Q: What surface of the target does the binder cover?

A: The target is the RNA-binding protein EJF36_00640 from Bacillaceae. The binder, an antibody Fv, covers a strand near its N-terminus, a glycine-rich loop near its C-terminus and the edges of neighboring helices, a mix of hydrophobic side chains and exposed backbone. Every structure and outcome here is computed, so each verdict on binding is a prediction from a modeled interface.

Q: The target sequence is MSYEKVSQASKIIIGTKQTVKALKHGEVAEVLVAKDANQSLTVKVVSVAKEQNIPVTIVDSMKKLGKVSGIEVGAATVAILR

The starting Fv is VH: QVQLQESGPGLVAPSQSLSITCTVSGFSLTKLAVNWVRQPPGKGLEWLGMIIRNGGTYYNSALKSRLSISKDNSKSQVFLKMNSLHTDDTARYYCARAPNGGFAYWGQGTTLTVSS VL: DIVLTQSPASLSASVGETVTITCRASGNINDQLAWYQQKQGKSPQLLVYSASSLADGVPSRFSGSGSGTQYSLKINSLQPEDFGSYYCQHYYDASYTFGGGTKLEIK

The two are predicted to dock like this:
């Protein structure tokens, strides 16, 4: 279900830094974060999303998150845009 | 079958701009990302950037100010543009795609020479 | 950005020997690491992805290992067709980097 949201989304941003930027611009509907990612890289994006009341969904695999995003490599963070 | 093929001008003068086209087949640009990589003669591989299914672009930070990647989904083409060319930009330019991690599909590459 | 330091830069070995090439990342890349072989004049060919998974058609004498910041490619029982250049690459978090390469020469 969580991965399906990403695969069906027409507007996404990939990557922790790019997601933080999009959050600050008010562009993000939901953030997905892989639990097997290095937490030192993802802690900031989770913090920023929570401060803005943007849903954060934890998924189990960077590999799967990257695949459903269409990049076919691992992704630590994906944002679904409005 | 998945194929990627690069085409470009071959020879360009310094300070000019580069435009290289990657034509893809066997998959849709509306679903999958395409990456650009270059290799100067006798040197290593350098990732340049990628364009994802919704048109978002990501660039090598060292080259970001000079790079622009775009695409035409209906023509199955991805475009790499680079401004303000130097002789150091002489390289073979590849487009590539990654199924399941790593870049498993590469074009043959096209050589760009930057020389007066 | 995460930097990959690949070593050695060049290596000579005889057919039948076993060699190991290493790749060190400046930060944890969660096994998001690939290895490529490139023969002169050809496009790179994927050998290993996800640190230890062999790509389709790659002989079993190639193996990848490692985790966190330390990764290795091992080639058992070198064959004449194995000479060329080898590159590691991370693909962690939408920022991708290649290592500097290792030139493998067969004596």
């Amino acid at each position: 279900m969580s991965y399906e949201k990403v695969s069906q989304a027409s507007k996404i941003i990939i990557g922790t830094k790019q997601t933080v930027k999009a959050l600050k611009h008010g562009e993000v509907a939901e953030v997905l974060v892989a639990k097997d990612a290095n937490q030192s890289l993802t802690v900031k994006v989770v913090s920023v999303a929570k401060e803005q009341n943007i849903p954060v969904t934890i998924v189990d695999s960077m590999k799967k998150l990257g695949k459903v995003s269409g990049i076919e490599v691992g992704a630590a963070t994906v944002a679904i845009l409005r | 079958q998945v194929q990627l093929q690069e085409s470009g001008p071959g020879l360009v003068a310094p300070s000019q701009s580069l435009s290289i086209t990657c034509t893809v087949s066997g998959f849709s640009l509306t679903k999958l990302a395409v990456n650009w990589v270059r290799q100067p003669p006798g040197k290593g591989l350098e990732w340049l950037g990628m364009i994802i299914r919704n048109g978002g672009t990501y660039y090598n930070s060292a080259l970001k100010s000079r790079l622009s990647i775009s695409k035409d989904n209906s023509k199955s083409q991805v475009f790499l543009k680079m401004n303000s060319l130097h002789t150091d930009d002489t390289a073979r330019y590849y487009c590539a795609r990654a199924p399941n991690g790593g870049f498993a599909y590469w074009g043959q590459g096209t050589t760009l020479t930057v020389s007066s | 950005d995460i930097v990959l330091t690949q070593s050695p830069a060049s290596l000579s070995a005889s057919v039948g020997e076993t060699v190991t090439i290493t790749c060190r990342a400046s930060g944890n890349i969660n096994d998001q690491l690939a290895w490529y072989q490139q023969k002169q004049g050809k496009s790179p060919q994927l050998l290993v992805y996800s640190a230890s998974s062999l790509a389709d058609g790659v002989p079993s004498r190639f193996s990848g290992s490692g985790s966190g910041t330390q990764y290795s490619l091992k080639i058992n029982s070198l064959q004449p067709e194995d000479f060329g250049s080898y590159y590691c690459q991370h693909y962690y978090d939408a920022s991708y980097t290649f290592g500097g390469g290792t030139k493998l020469e067969i004596k």

With HC for the heavy chain and LC for the light, each numbered sequentially, what does methionine in place of LC Ala94, in CDR-L3, do?

A: It is predicted to be neutral, so the starting design remains the current lead. Alanine rests against target Ile14, and methionine reaches Ile71 too. Meanwhile LC Asp93 picks up target Leu41 and HC Arg53 loses its hydrogen bond to the target Ser69 backbone, so gains and losses may cancel.

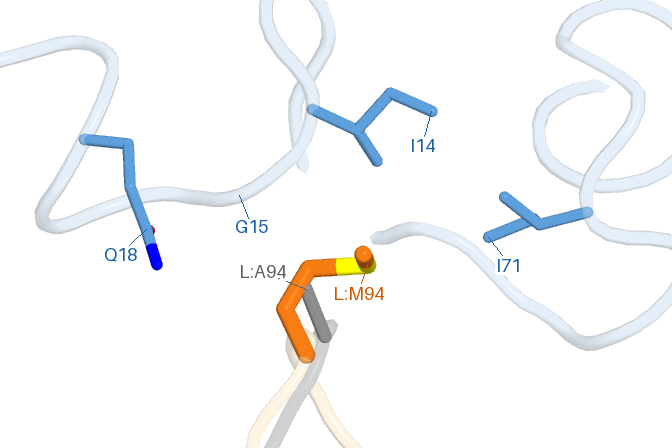
Methionine in place of LC Ala94 near target Ile14 and Ile71, with the old side chain gray, the new one orange and target residues blue. The close-ups each come from a single predicted structure, whose polar contacts are dashed; the discussion ignores those that don't recur across predictions.

Q: And methionine in place of LC Tyr92, in the same loop?

A: This mutant comes out ahead in the prediction and becomes the current lead. Both side chains lie against target Leu41 and Met62, but flexible methionine may let the light chain settle closer: LC Asn28 and Asn30 now reach target Asn38. HC Asn54 gives up a hydrogen bond to the target Ile12 backbone.

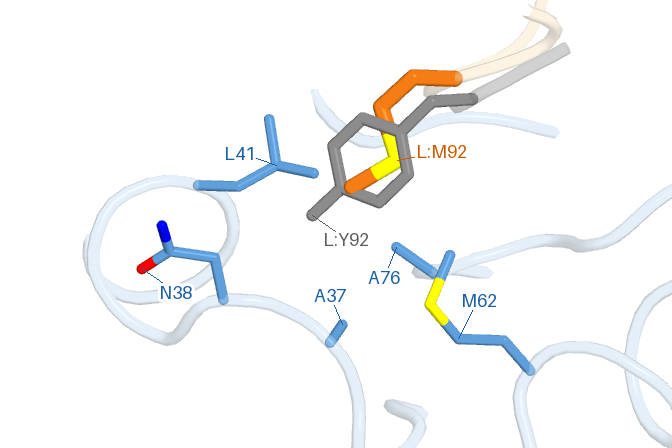
Methionine in place of LC Tyr92, with target Asn38, Leu41 and Met62.

Q: On that background, what about methionine in place of LC Ala94?

A: Here it is predicted to be deleterious, and alanine stays. Methionine again adds target Ile71 to the Ile14 contact, with nothing visibly lost. The contacts do not explain the drop.

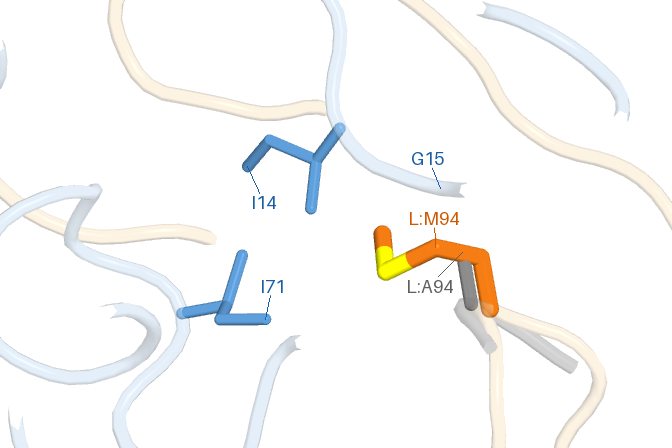
Methionine in place of LC Ala94, with target Ile14, Gly15 and Ile71.

Q: Take threonine in place of HC Ala98, in CDR-H3, with isoleucine in place of LC Asp93.

A: The pair comes out far behind, with no trustworthy pose. HC Ala98 only grazes target Ile71 through Val73, whereas LC Asp93 hydrogen-bonds to the side chain and backbone of target Thr16. Isoleucine's side chain cannot form such bonds, a plausible cost, though the threonine may contribute.

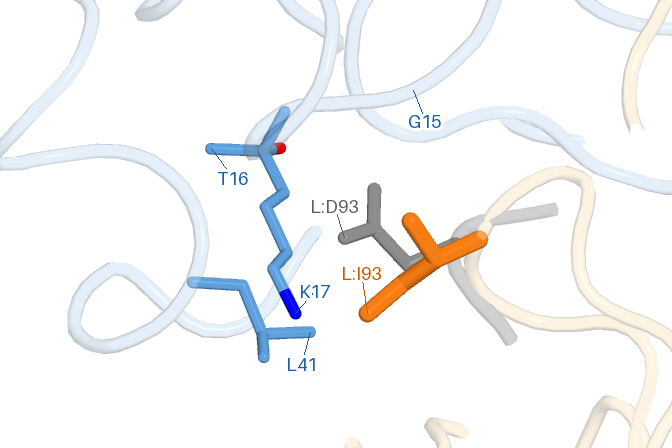
Isoleucine in place of LC Asp93, with target Gly15, Thr16 and Leu41.

Q: How does lysine in place of HC Arg53, in CDR-H2, fare?

A: It falls behind the current lead in the prediction. Arginine hydrogen-bonds to the backbone of target Val6, Ala9, Val68 and Ser69. Lysine keeps the Val68 bond and finds Ser7, but drops the others. Since the charge is unchanged, arginine's broad fan of hydrogen-bond donors is probably what matters.

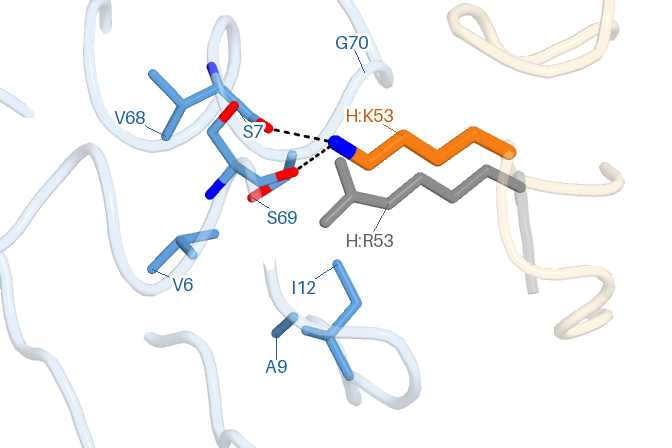
Lysine in place of HC Arg53, with target Val6, Ser7, Ala9, Val68 and Ser69.

Q: What about methionine in place of HC Asn54, lysine in place of HC Ala98 and leucine in place of LC Tyr91?

A: Together they are predicted to be strongly deleterious, and no reliable pose emerges. HC Asn54 skims target Ser10 through Ile12, HC Ala98 skims Ile71 through Val73, and LC Tyr91 leans on target Val73. Longer side chains might crowd the interface, or the aromatic ring might be missed; the effects cannot be separated.

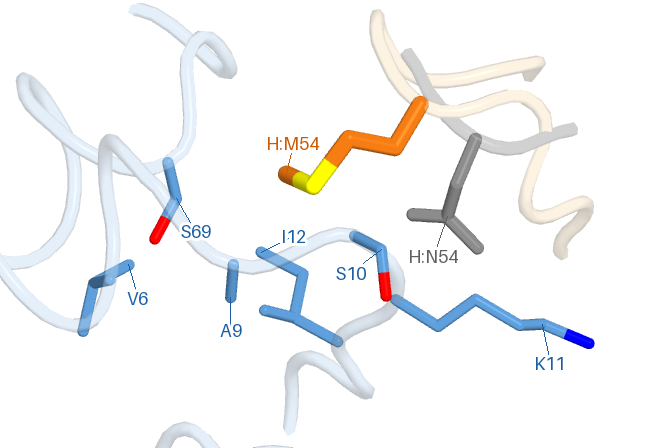
Methionine in place of HC Asn54, with target Ser10, Lys11 and Ile12.

Q: And aspartate in place of HC Arg97, at the base of CDR-H3?

A: The prediction puts it far behind, unable to place the binder with confidence. Arginine forms a salt bridge with target Glu72. Aspartate likely turns that attraction into repulsion and may also unsettle the loop.

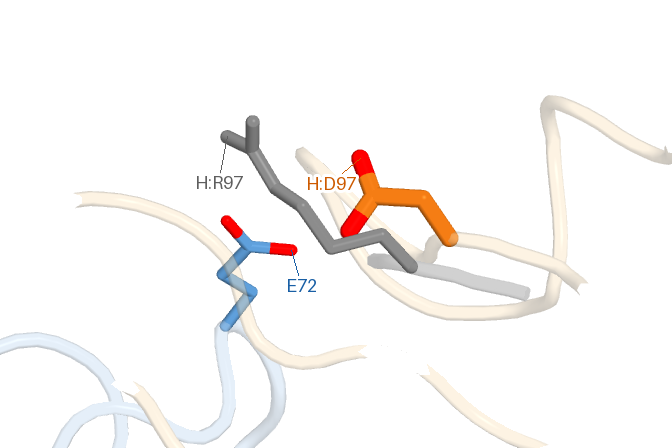
Aspartate in place of HC Arg97, with target Glu72.

Q: Suppose CDR-H2 takes arginine in place of HC Asn54 and phenylalanine in place of HC Tyr58.

A: That is predicted to be highly deleterious, leaving the pose uncertain. HC Tyr58 lies against target Ile14 and Gln18 and hydrogen-bonds to the Ile14 backbone, which takes the hydroxyl that phenylalanine lacks. Arginine also brings positive charge toward target Lys11, where asparagine made only light contact. Either could be responsible.

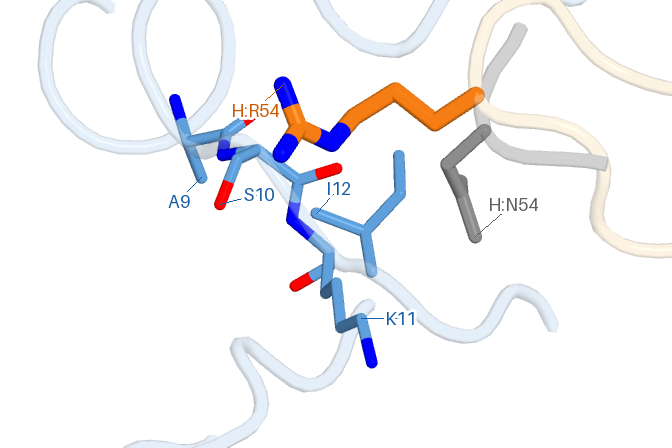
Arginine in place of HC Asn54, laid onto the earlier design's pose, with target Ser10, Lys11 and Ile12.

Q: What does valine in place of HC Gly101, in CDR-H3, do?

A: It comes out far behind in the prediction. The backbone hydrogen bond with target Glu72 survives, but LC Asn30 loses target Asn38, and HC Lys64 ends up near the like-charged target Lys21. A branched, nonpolar side chain here may nudge the whole Fv into a poorer position.

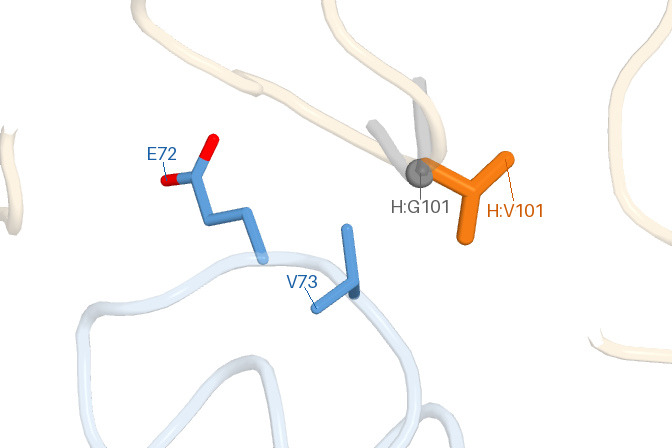
Valine in place of HC Gly101, with target Glu72 and Val73.

Q: How about leucine in place of HC Arg53 with histidine in place of LC Tyr49?

A: A strongly deleterious effect is predicted, with no dependable pose. Leucine cannot reproduce arginine's hydrogen bonds to the target backbone, while LC Tyr49, in the framework, merely brushes target Lys63. The lysine mutant makes the lost arginine the likelier cause, without clearing the histidine.

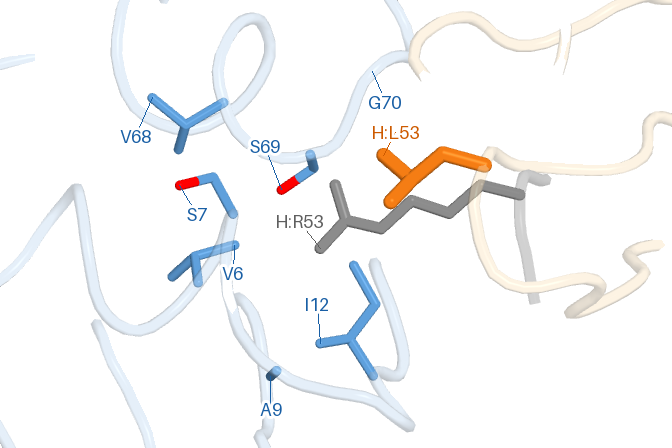
Leucine in place of HC Arg53, with target Val6, Ala9, Val68 and Ser69.

Q: And serine in place of HC Thr57, in CDR-H2?

A: The prediction is neutral, and the current lead stands. Threonine hardly reaches target Gln18 and serine makes no lasting contact, so little seems to depend on this methyl group.

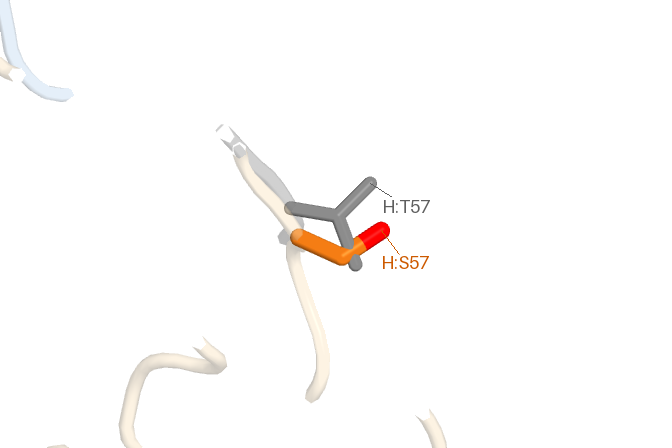
Serine in place of HC Thr57, with no target residue close enough to be drawn.

Q: What happens with aspartate in place of HC Gly101?

A: It is predicted to be beneficial and gives a new current lead. Glycine's backbone bond with target Glu72 gives way to a salt bridge with target Lys67. HC Arg97 and Asn100 now press against target Glu72, and HC Pro99 against Val73, though HC Met50 loses Ile71. Unlike valine, aspartate can apparently exploit the target's nearby positive charge.

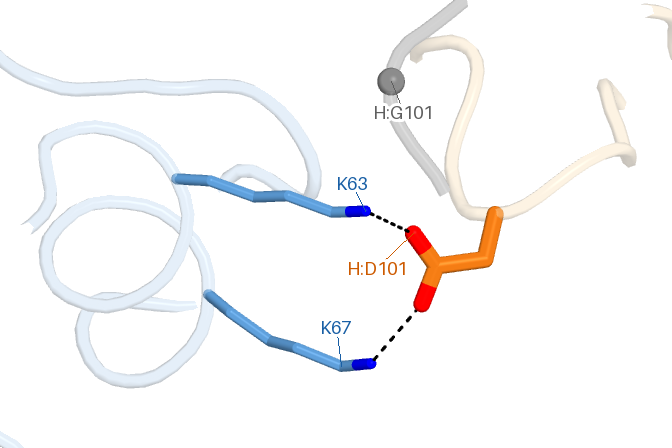
Aspartate in place of HC Gly101, the old binder laid onto the new pose, with target Lys63 and Lys67.

Q: Consider serine in place of HC Lys31, in CDR-H1, with aspartate in place of LC Tyr96, in CDR-L3.

A: This mutant comes out far behind. Either residue at HC position 31 just grazes target Gly70. LC Tyr96 covers target Val73, and aspartate loses that contact. LC Asp93 gains backbone bonds to target Gly74, Ala76 and Thr77, while HC Arg53 loses its bond to Ala9. Trading a ring for a charge beside a hydrophobic residue is the likelier problem, though it is not tested alone.

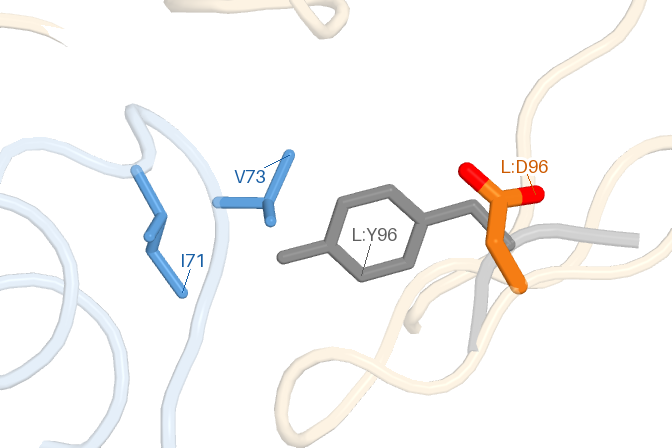
Aspartate in place of LC Tyr96, with target Ile71 and Val73.

Q: What of valine in place of HC Ile52, in CDR-H2?

A: It is predicted to be strongly deleterious. Isoleucine sits against target Ile14, whereas valine, one carbon shorter, scarcely reaches Ile14 or Ile71. This hydrophobic patch seems to demand a close fit.

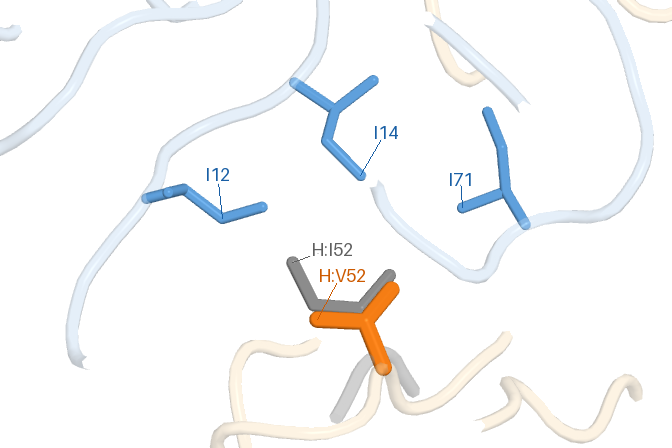
Valine in place of HC Ile52, with target Ile12, Ile14 and Ile71.

Q: And aspartate in place of HC Asn54, glycine in place of HC Pro99 and phenylalanine in place of LC Gln32, in CDR-L1?

A: The trio comes out ahead in the prediction, and all are carried forward. HC Asp54 lies against target Lys11, a suitable partner in charge, and hydrogen-bonds to the Ile12 backbone. LC Phe32 keeps target Met62 and lays its ring against Gly74, replacing glutamine's hydrogen bond there. HC Gly99 gives up proline's contact with target Val73.

Nearby, HC Met50 regains target Ile71, HC Ala98 meets Glu72 and HC Asp101 forms a backbone bond with Glu72, while HC Arg97 loses its salt bridge. No single mutation can take the credit.

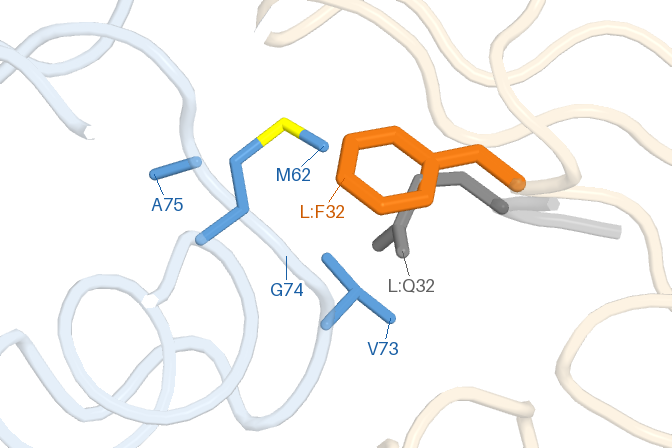
Phenylalanine in place of LC Gln32, with target Met62, Val73 and Gly74.

Q: What about tyrosine in place of HC Arg53, aspartate in place of HC Gly99 and leucine in place of LC Phe32?

A: They come out far behind, and the modeled binder moves to a different pose. HC Tyr53 lands on target Leu41, HC Asp99 leaves the vicinity of Glu72 for Asn38 and Gln39, and LC Leu32 exchanges Met62 and Gly74 for Lys35 and Ile58. Losing arginine's backbone bonds may release the binder, but the other mutations could share the blame.

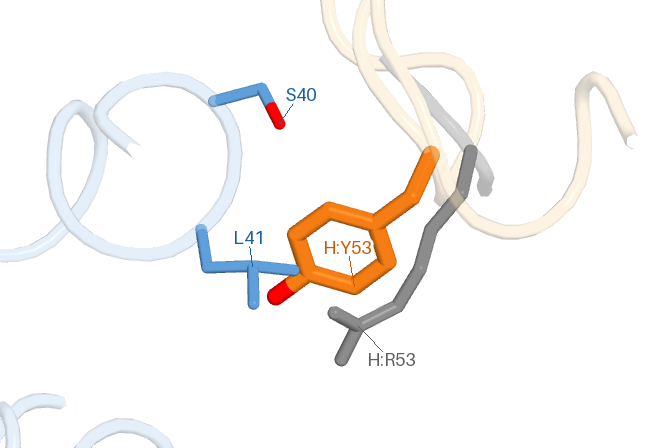
Tyrosine in place of HC Arg53, the old binder laid onto the new pose, with target Ser40 and Leu41.

Q: How does the current lead take methionine in place of LC Ala94?

A: It is predicted to be neutral and is not kept. Methionine adds target Ile71 to Ile14, but LC Asp93 loses contact with target Gly15 and its bond to the Thr16 backbone, perhaps offsetting the gain.

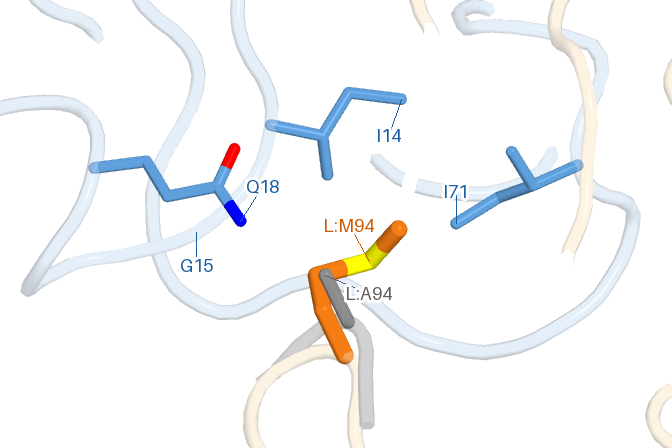
Methionine in place of LC Ala94, with target Ile14, Gly15 and Ile71.

Q: And methionine in place of LC Ala94 together with phenylalanine in place of LC Tyr96?

A: This pair is predicted to be beneficial, and both are kept. Methionine now lies along target Ile14 and Gly15, and phenylalanine preserves the ring against Val73. LC Asp93 gains target Leu41, while HC Asp101 loses a bond to the Gly74 backbone. As methionine alone is neutral here, removing the hydroxyl probably helps, by itself or by letting methionine settle differently.

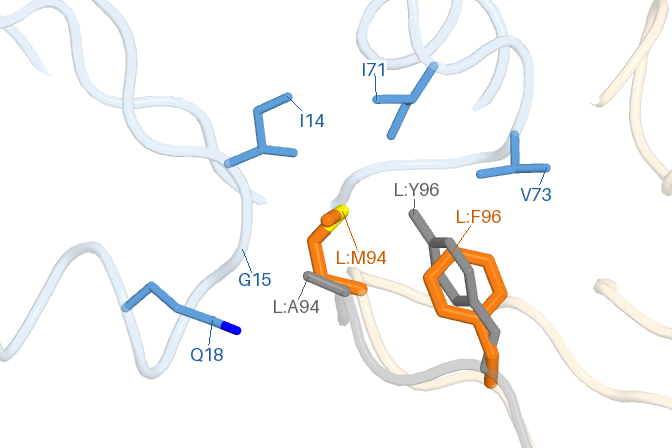
Methionine in place of LC Ala94 and phenylalanine in place of LC Tyr96, with target Ile14, Gly15, Ile71 and Val73.

Q: Which design is best overall?

A: That mutant, which comes out far ahead of the start in the prediction and has a confidently modeled interface. It carries HC Asp54, Gly99 and Asp101, with LC Phe32, Met92, Met94 and Phe96.

Its sequence is VH: QVQLQESGPGLVAPSQSLSITCTVSGFSLTKLAVNWVRQPPGKGLEWLGMIIRDGGTYYNSALKSRLSISKDNSKSQVFLKMNSLHTDDTARYYCARAGNDGFAYWGQGTTLTVSS VL: DIVLTQSPASLSASVGETVTITCRASGNINDFLAWYQQKQGKSPQLLVYSASSLADGVPSRFSGSGSGTQYSLKINSLQPEDFGSYYCQHYMDMSFTFGGGTKLEIK

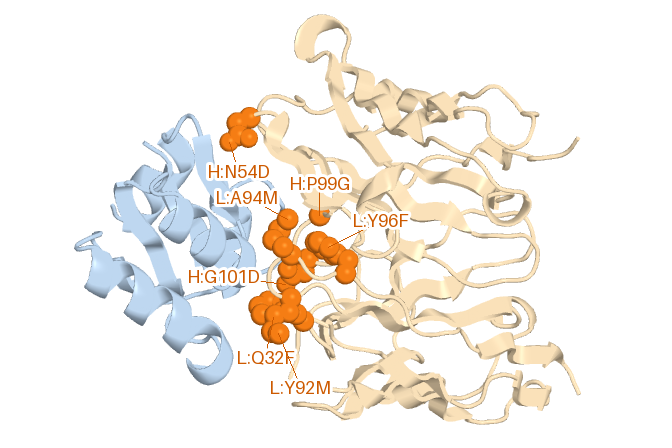
The whole final complex, target pale blue and binder pale orange, with side chains that differ from the start as orange spheres.

Q: What does this target want from a binder?

A: The predictions favor close hydrophobic cover for target Ile14, Ile71 and Val73: isoleucine at HC 52, methionine at HC 50, and aromatic rings at LC 91 and 96. LC Phe32 appears to suit target Met62 and Gly74. Methionine is favored over tyrosine at LC 92, but helps at LC 94 only in the company of LC Phe96.

Around that core, they favor side chains that bond to exposed target backbone, above all HC Arg53, along with HC Tyr58 and LC Asp93. Aspartate fits near target lysines: at HC 54 beside Lys11, and at HC 101, whose salt bridge is with Lys63 in the final model.

They argue against replacing HC Arg53, even with lysine, shortening HC Ile52, reversing the charge of HC Arg97 or putting valine at HC 101. Less certainly, since these come with other mutations, they disfavor long side chains at HC 54, a charge at LC 96, and stripping the polar groups from HC Tyr58 or LC Asp93.